# Antibody mutations at an acidic surface of a cyanovirin-N domain

The target is a cyanovirin-N domain-containing protein from the fungus Claviceps, and the sequence used here may be a single domain of it. The site is a patchwork of helices, strands and loops, rich in aspartate and asparagine, with a few nonpolar side chains among them.

Target sequence: MSFSITSQNIHLREAHLLYASCLDSEGNWQDCSFDLNDCLGNDNGSFVWDGDNFMDTAANMELDGSVLTATLLDNDGEPVGPRSIDLNERITNSNGQLMFVYYA

Starting antibody Fv: VH: EVQLVESGGGLVQPGGSLRLSCAASGFTIKADWMNWVRQAPGKGLEWVGQIRNKIHGYTTHYAESVKGRFTISRDDSKNSLYLQMNSLKTEDTAVYYCARLRTTSGRRENYWGQGTTVTVSS VL: DIVMTQTPLSLSVTPGQPASISCKSSQSFSSGRRRRGFNWVLQKPGQSPQRLIYEISKRDSGVPDRFSGSGSGTDFTLKISRVEAEDVGVYYCMQSYEGATFGQGTKLEIK

A model of the two together, with the target as the first chain:
Amino acid sequence: MSFSITSQNIHLREAHLLYASCLDSEGNWQDCSFDLNDCLGNDNGSFVWDGDNFMDTAANMELDGSVLTATLLDNDGEPVGPRSIDLNERITNSNGQLMFVYYA
Amino acid sequence: EVQLVESGGGLVQPGGSLRLSCAASGFTIKADWMNWVRQAPGKGLEWVGQIRNKIHGYTTHYAESVKGRFTISRDDSKNSLYLQMNSLKTEDTAVYYCARLRTTSGRRENYWGQGTTVTVSS
Amino acid sequence: DIVMTQTPLSLSVTPGQPASISCKSSQSFSSGRRRRGFNWVLQKPGQSPQRLIYEISKRDSGVPDRFSGSGSGTDFTLKISRVEAEDVGVYYCMQSYEGATFGQGTKLEIK
């Protein structure tokens, strides 16, 4: 699952776009991106996988290696955080492409 | 009980101005991106614009048909959304709804107000 | 701007018969999970609009299972397996990914 082990230049653009250079099965580096809004949500001030549009209620997004940190709003609209989630949990490098791993 | 209640509609001449209000109850709009949607008599739904939450700087976005004439604002302390309409045209005649259209995990419920009628006529 | 085009614009159906409404968008919604911004909305006579379907195919709470949504890319469909009298109204497809955009509406009537 750990995309970061086979990737370099891992960074965010526009606060929600994960960018990296990912190693493919032939040993070539491929430029990759993945929109984290497609797989991350905010449930009452906590990151959740299998959600969506986390950035709608987030600010101060930072990426340290594979760990995303942000301030999130709770259901009352109050900022909580910082909160963190390790993107290696569900983001993988599949032959030079960043992909979200679905369970069932 | 969740409600969105629009007010401030009425009759106005072309070139005039009007300010609509939307009061929310049963939930706080503070975390939400809020929208205005209108419906001309006998016509379909038309999105007017959106205002984002405070963490996104209260940025606004508008349909091309209203850019430069309409301004959306909000007052989170009053749990209220506003639409300032300037330089009104007969084409702006419609029922105006406030709504939460964009829903996300944890905040999935879709809410619409009952609407307020604006008539722009000589 | 994203344009949403519905067909047909009017539909007259005998009770108990199926109905199908198509929506075509000017931009794709099927890349990854961006499909989550595609919705179907119903406005019954004299009422405010209400969402029926979100994420292309997921029914909102209280929506009967005779309603189903499907589609990918730029082409989407709402189906009603057996139309009932309470289903009359105007159906809109709506995108909520960037701002919002509505189709022109499909008026459903009972024959």
């Amino acid at each position: 699952m750990s995309f970061s082990i086979t990737s370099q230049n891992i960074h965010l653009r526009e606060a929600h776009l994960l960018y990296a250079s990912c190693l493919d099965s032939e040993g070539n580096w491929q430029d990759c991106s993945f929109d984290l809004n497609d797989c991350l949500g905010n449930d009452n001030g906590s990151f959740v996988w299998d959600g969506d549009n986390f950035m709608d209620t987030a600010a101060n997004m930072e990426l340290d290696g594979s760990v995303l940190t942000a301030t999130l709003l709770d259901n009352d609209g109050e900022p909580v955080g910082p909160r963190s989630i390790d993107l290696n949990e569900r983001i993988t490098n599949s032959n030079g492409q960043l992909m979200f791993v679905y369970y069932a | 009980e969740v409600q969105l209640v629009e007010s401030g509609g009425g009759l106005v001449q072309p070139g005039g101005s009007l300010r609509l209000s939307c009061a929310a109850s049963g939930f706080t709009i503070k975390a939400d991106w809020m929208n205005w949607v209108r419906q001309a008599p006998g016509k379909g739904l038309e999105w007017v614009g959106q205002i984002r939450n405070k963490i996104h700087g209260y940025t606004t976005h508008y349909a091309e048909s209203v850019k430069g004439r309409f301004t959306i604002s909000r007052d989170d302390s009053k749990n209220s959304l506003y639409l300032q309409m300037n330089s009104l045209k007969t084409e702006d005649t419609a029922v105006y709804y406030c709504a939460r259209l964009r829903t996300t995990s944890g905040r999935r419920e879709n809410y619409w107000g009952q609407g307020t009628t604006v008539t722009v006529s000589s | 701007d994203i344009v949403m085009t519905q067909t047909p614009l009017s539909l007259s159906v005998t009770p108990g018969q199926p109905a199908s409404i198509s929506c075509k968008s000017s931009q794709s919604f099927s890349s990854g999970r961006r499909r989550r911004g595609f919705n179907w909305v119903l406005q019954k006579p004299g009422q405010s609009p209400q969402r029926l379907i979100y994420e292309i195919s997921k029914r909102d709470s209280g929506v009967p299972d005779r309603f189903s949504g499907s589609g990918s890319g730029t082409d989407f469909t709402l189906k009603i397996s057996r139309v009932e009298a309470e289903d009359v109204g105007v159906y809109y497809c709506m995108q909520s990914y960037e701002g919002a955009t509505f189709g022109q509406g499909t008026k459903l009537e009972i024959k």

Every structure and change in binding described here is a computational prediction, and none has been measured. Binder residues carry H: for the heavy chain or L: for the light chain, and residues without a prefix belong to the target. Numbering runs sequentially along each chain and follows no antibody scheme.

In the starting design, all three heavy-chain binding loops converge on target D56. CDR-H1 also reaches D76 to E78, and CDR-H2 lies against T57 to A59 and L73. CDR-H3 and CDR-L1 each bring an arginine to D52.

## Around target D56 and L73

If we introduce H:H56A and H:R102S, does predicted binding go down? Yes, it drops steeply.

H:H56 rests against target M55 and D56 and hydrogen bonds to the M55 backbone. H:R102 forms a salt bridge with D56 and a hydrogen bond with target N53. Alanine and serine are short and uncharged, so they probably cannot replace these links. The variant has no reliable placement on the target, and the loss cannot be assigned to either mutation alone.

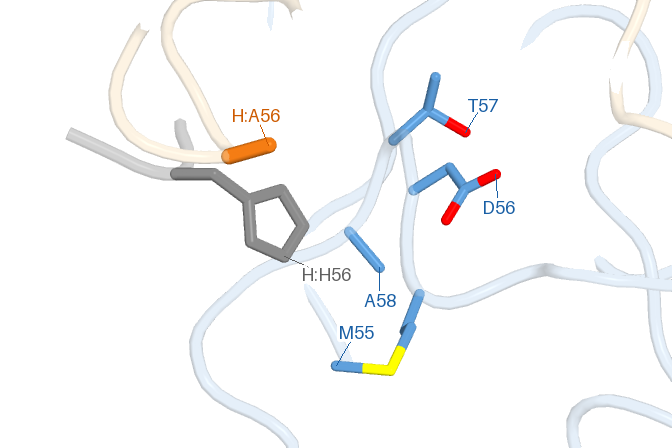
H:H56A beside target M55, D56, T57 and A58, with the old side chain in gray, the new one in orange and target residues in blue. The close-ups each come from a single predicted structure, whose polar contacts are dashed; the text follows the consensus of the predictions, so the two can differ.

How do H:T28S and H:W33S together change affinity for the target? They are predicted to leave it about unchanged.

H:T28 sits against target D76, which the serine only grazes. H:W33 covers D56 and hydrogen bonds to its backbone, whereas H:S33 makes no lasting contact. H:H56 also loses its packing with M55. Since these losses cost so little, the tryptophan appears dispensable, at least in this pairing. The starting design remains the best design so far.

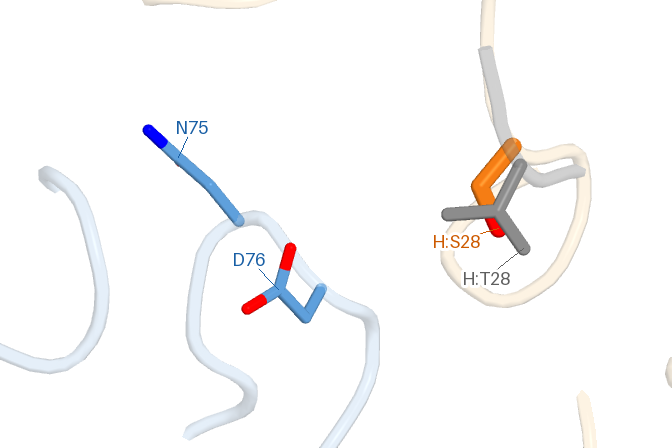
H:T28S beside target N75 and D76.

Is binding impaired by H:I55K? Yes, it is predicted to be severely impaired.

The isoleucine lies on a largely nonpolar patch formed by target T57, A58, A59 and L73. With lysine, no trustworthy bound arrangement emerges. A likely reason is that its charged tip would have to shed water on a patch with no carboxylate to receive it. A target that is acidic overall need not welcome positive charge everywhere.

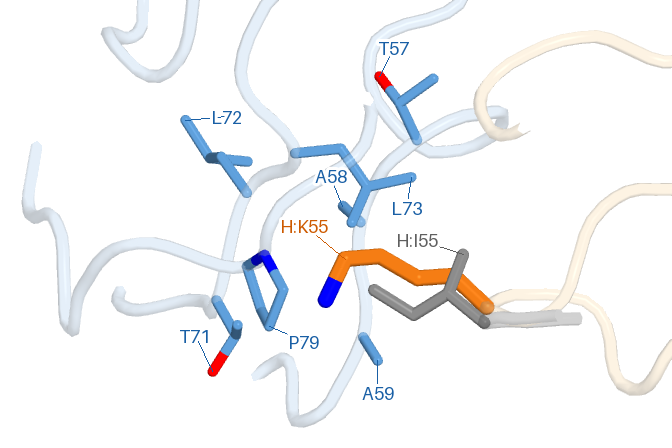
H:I55K laid onto the earlier design's pose, with target T57 to A59, T71 to L73 and P79.

## Target D52, D56 and D38

Can H:R108N be regarded as beneficial for engagement of the target? No, it is computed to be detrimental.

H:R108 forms a salt bridge with target D52, while the shorter, neutral asparagine holds no steady contact. H:S105 also loses its hydrogen bond to the D52 backbone. The unfavorable closeness of L:E55 to D52 disappears, but that relief seems too small to repay the lost bonds.

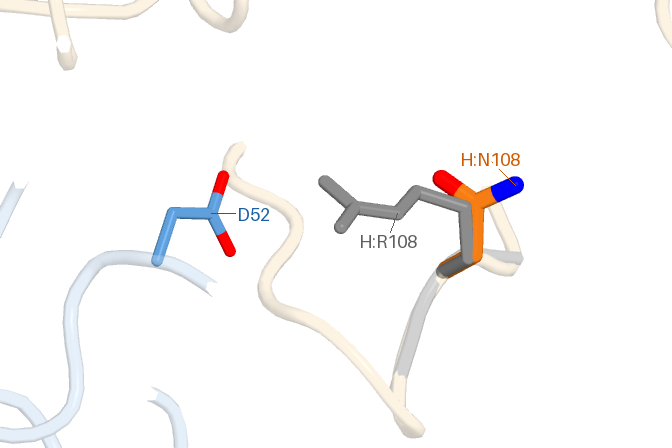
H:R108N beside target D52.

Does binding rise after H:W33H and H:R102L? No, predicted binding falls sharply.

Both original residues hold target D56, the tryptophan through packing and a bond to its backbone, the arginine through packing and a salt bridge. Histidine offers a smaller ring, and leucine can neither pair with D56 nor hydrogen bond to target N53. The new contacts are uncertain because the complex cannot be placed with confidence. Both designs that replace H:R102 fare very poorly, which suggests that it matters, although neither isolates it.

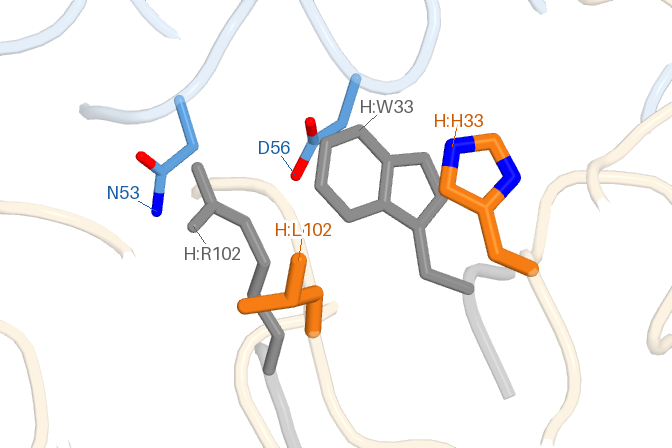
H:R102L and H:W33H with target N53 and D56.

How does binding shift, if at all, with the L:S31G variant? In the model, it does not shift appreciably.

Neither serine nor glycine makes a persistent target contact from this CDR-L1 position. Glycine can loosen a loop, but any such effect seems unimportant here, and the mutation is not kept.

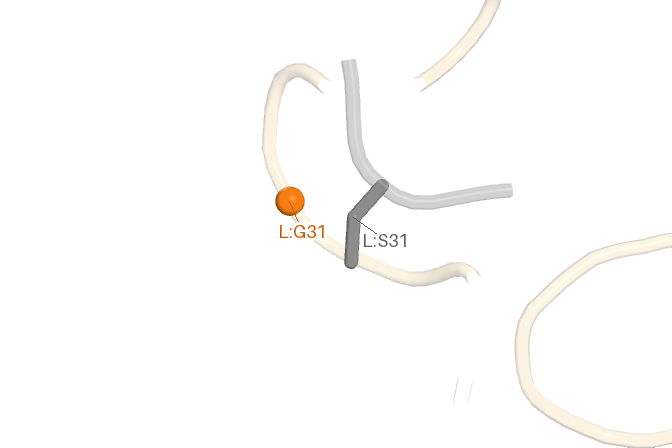
L:S31G, with no target residue near enough to be drawn.

If we introduce H:K30R and L:R33N, does binding go down? No, it is predicted to hold steady.

H:R30 keeps the lysine's salt bridge with target E78 but gives up its packing against G77. In the light chain, L:R33 leans on D38, while L:N33 bonds to D38 through its own backbone and also hydrogen bonds to target N53. These look like even exchanges, though opposing effects could be cancelling. Neither mutation is carried forward.

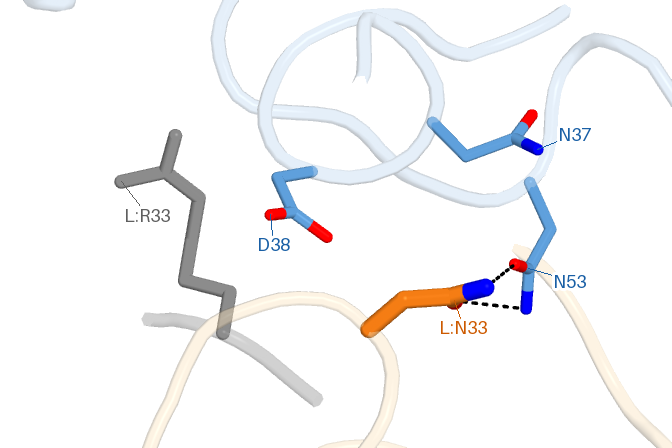
L:R33N with target N37, D38 and N53, the old binder laid onto the new pose.

How does H:W33K change affinity for the target? It is expected to lower it.

The tryptophan's broad ring lies against target D56 and bonds to its backbone. Lysine could in principle pair with that aspartate, but the variant yields no dependable structure to show it doing so. Because serine was tolerated here alongside H:T28S, losing the ring is probably not the whole explanation. Another positive charge may be unwelcome where H:R102 already engages D56.

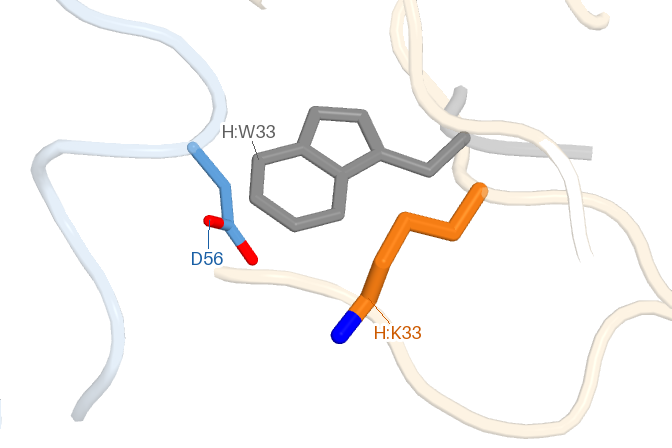
H:W33K beside target D56.

Is binding impaired by L:R34K? No, predicted binding is preserved.

The arginine only brushes target D38, and the lysine keeps the charge without making a stable contact. Nearby, L:R33 gains a salt bridge with D35, while H:R102 loses its packing against D56. These rearrangements bring no clear advantage, so the starting design stays in place.

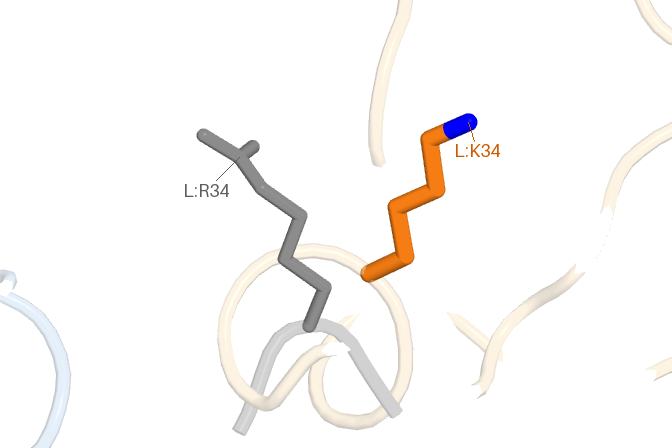
L:R34K, with the old binder laid onto the new pose and no target residue close enough to draw.

## CDR-H3 along target D52 and N53

Can H:T104S with H:R107Y be regarded as beneficial? No, the pair is predicted to be inconsequential.

H:T104 rests on target N53, whereas serine hydrogen bonds to that residue's backbone and to T57. H:R107 bonds to the backbone of N75, and tyrosine finds no steady partner. Elsewhere, H:A31 settles against L73 and the H:S105 backbone loses its bond to D52. Gains and losses appear to balance, and the pair is set aside.

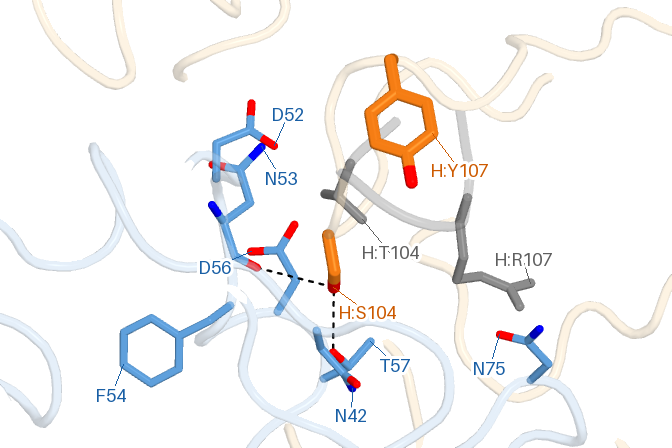
H:T104S and H:R107Y among target residues including D52, N53, T57 and N75.

Does binding rise after H:T103I? No, computed binding falls.

Threonine and isoleucine both merely skim target D52 and N53, so their own contacts do not explain the result. Elsewhere, L:R33 gains a salt bridge with D35, but H:R108 loses its bridge with D52. That bridge also vanishes with H:R108N, which suggests that isoleucine does its harm indirectly, by changing how CDR-H3 presents the arginine.

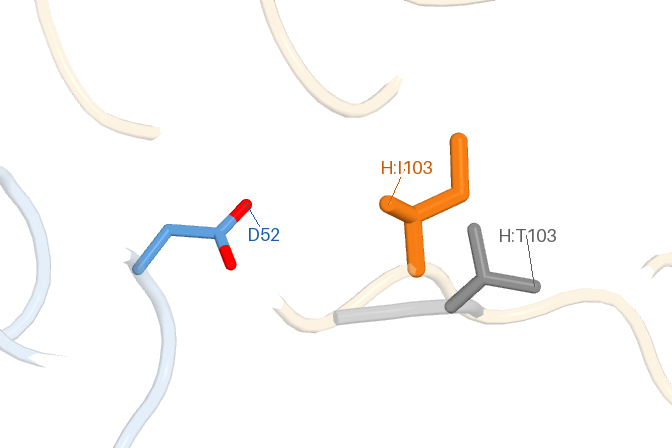
H:T103I beside target D52.

## CDR-H2 over target A58 and L73

How does binding shift, if at all, with the H:I55F variant? It is predicted to shift upward.

Phenylalanine keeps the isoleucine's contacts with target T57, A58, A59 and L73 and extends to T71, L72 and P79. H:S105 gains a hydrogen bond to D52, while H:W33 loses its bond to the D56 backbone and H:R102 its packing against D56. Covering more of the patch with a nonpolar ring plausibly outweighs those losses, which also fits the poor result with lysine. This becomes the best design so far, and H:I55F is carried forward.

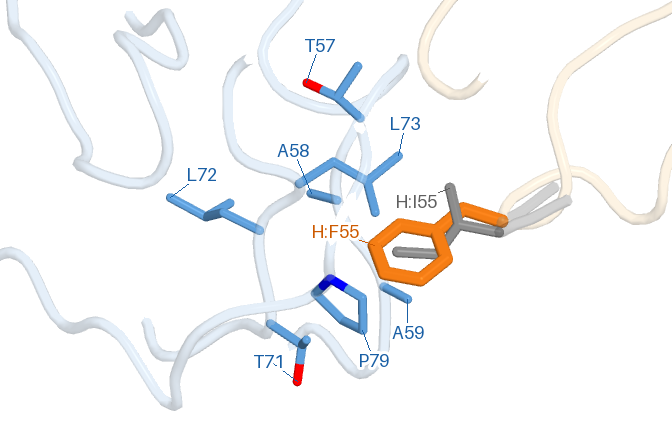
H:I55F with target T57 to A59, T71 to L73 and P79.

## The CDR-H1 and CDR-L1 contacts

If we now add H:W33H and L:R34N, does binding go down? Yes, the model predicts a drop.

In the H:I55F design, L:R34 forms salt bridges with target D35 and D38, and asparagine makes neither. H:H33 only grazes D56, where tryptophan packs. H:H56 and H:R102 gain contacts with D56, but L:R36 loses its salt bridge with D52, and H:S105 loses a bond to D52 and its packing on G51. Either mutation could be responsible. L:R34 shows that a residue with little contact in one design can be well engaged in another.

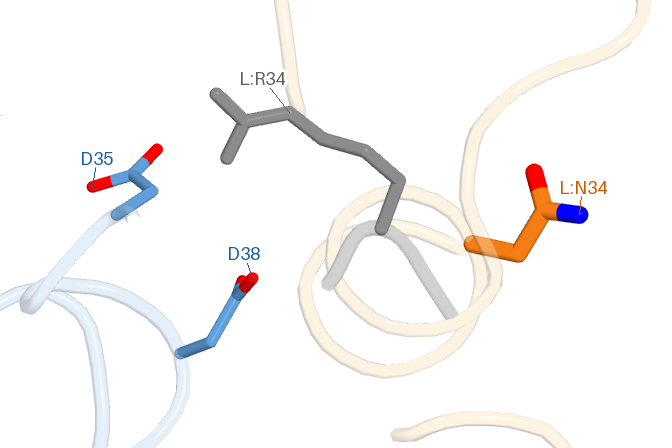
L:R34N beside target D35 and D38.

How does H:A31N change affinity for the target? It lowers predicted affinity greatly.

Alanine sits lightly against target T57, L73 and G77. Asparagine presses on T57 and L73 and hydrogen bonds to the D74 backbone. The backbones of H:T103 and L:R33 gain bonds too, while H:S105 loses one to D52. These contacts do not account for so large a loss. One possibility is that a bigger polar group is costly to bury in this narrow space.

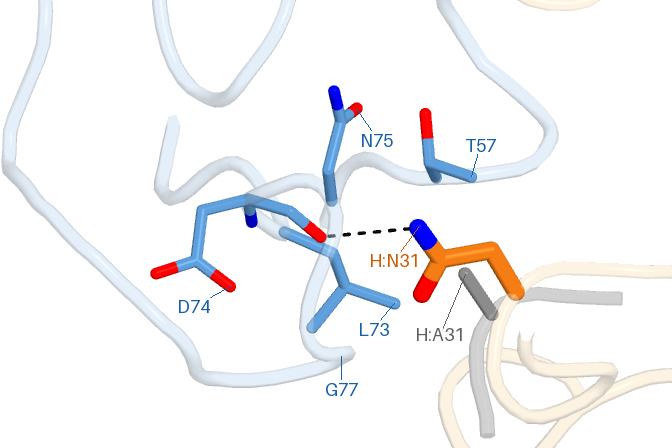
H:A31N with target T57, L73, D74, N75 and G77.

Is binding impaired by H:A31S with H:W33R? Yes, modelled binding is heavily impaired.

Serine keeps alanine's light contacts and also brushes target D56 and D74. Arginine trades the tryptophan's packing for a salt bridge with D56. H:T103 and L:R33 gain polar contacts, but H:F55 loses its packing against L72 and H:S105 loses a bond to D52. The outcome fits both a dislike of polar groups at H:31 and a dislike of positive charge at H:33, and this design cannot separate the two.

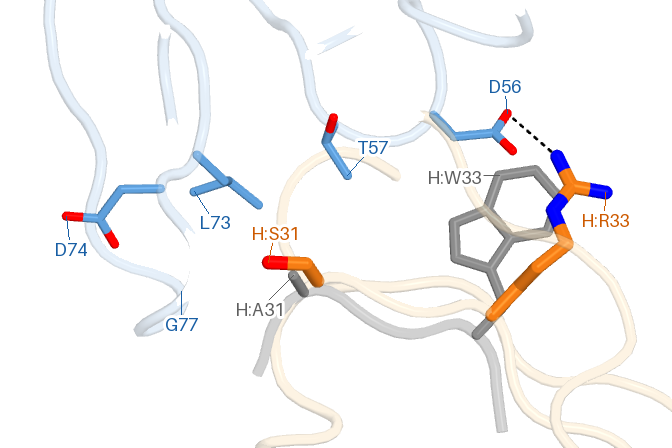
H:A31S and H:W33R with target D56, T57, L73, D74 and G77.

Can H:T28S with H:W33F be regarded as beneficial for engagement of the target? Yes, the pair is predicted to be beneficial.

H:S28 keeps the threonine's packing against target D76 and adds a hydrogen bond to its backbone. H:F33 lies against D56 as tryptophan does, although H:H56 loses its packing with M55. Tryptophan's hydrogen bond is already absent in the H:I55F design, so a smaller, uncharged ring may sacrifice little. H:T28S brought no gain earlier, but with a different partner and background, so neither mutation can take sole credit. Both are kept.

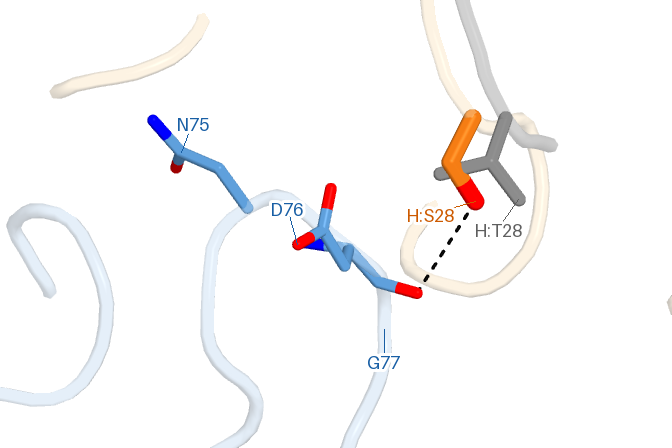
H:T28S beside target N75, D76 and G77.

## The interface as a whole

The best design overall carries H:T28S, H:W33F and H:I55F. It is predicted to bind far better than the starting design, with moderate confidence in the modelled interface.

Its sequence: VH: EVQLVESGGGLVQPGGSLRLSCAASGFSIKADFMNWVRQAPGKGLEWVGQIRNKFHGYTTHYAESVKGRFTISRDDSKNSLYLQMNSLKTEDTAVYYCARLRTTSGRRENYWGQGTTVTVSS VL: DIVMTQTPLSLSVTPGQPASISCKSSQSFSSGRRRRGFNWVLQKPGQSPQRLIYEISKRDSGVPDRFSGSGSGTDFTLKISRVEAEDVGVYYCMQSYEGATFGQGTKLEIK

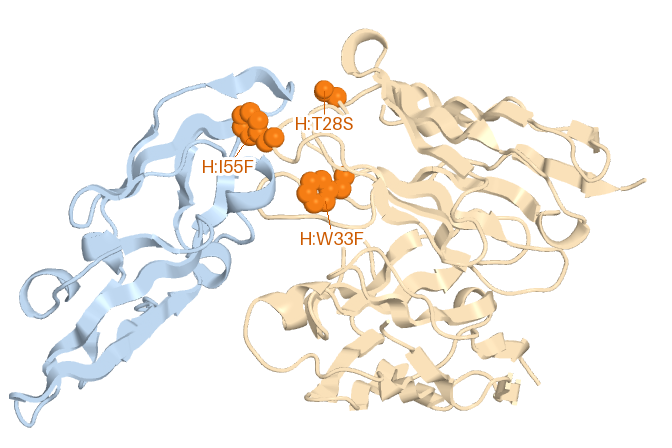
The whole final complex, with the target in pale blue, the binder in pale orange and side chains that differ from the start as orange spheres.

The predictions favor a large nonpolar ring at H:55, spread over the target patch from T57 and A59 to L73 and P79. This is the only gain traced to a single mutation. They also favor phenylalanine at H:33 against D56, combined with serine at H:28 against D76, and a small alanine at H:31.

Around these residues, the favored designs match positive charges to particular acids. H:R108 and L:R36 meet D52, H:R102 meets D56, and CDR-L1 arginines meet D35 and D38. Either lysine or arginine at H:30 can reach E78. Threonine at H:103 may help position H:R108, while H:N53, H:H56 and H:S105 supply hydrogen bonds to the target's backbone.

The predictions argue against lysine at H:55, positive charge at H:33, larger polar residues at H:31, and changes that break the heavy-chain salt bridges to D52 or, less certainly, D56. An extra hydrogen bond or salt bridge does not by itself signal stronger predicted binding on this surface, which appears to reward nonpolar coverage that leaves the existing charge pairs intact.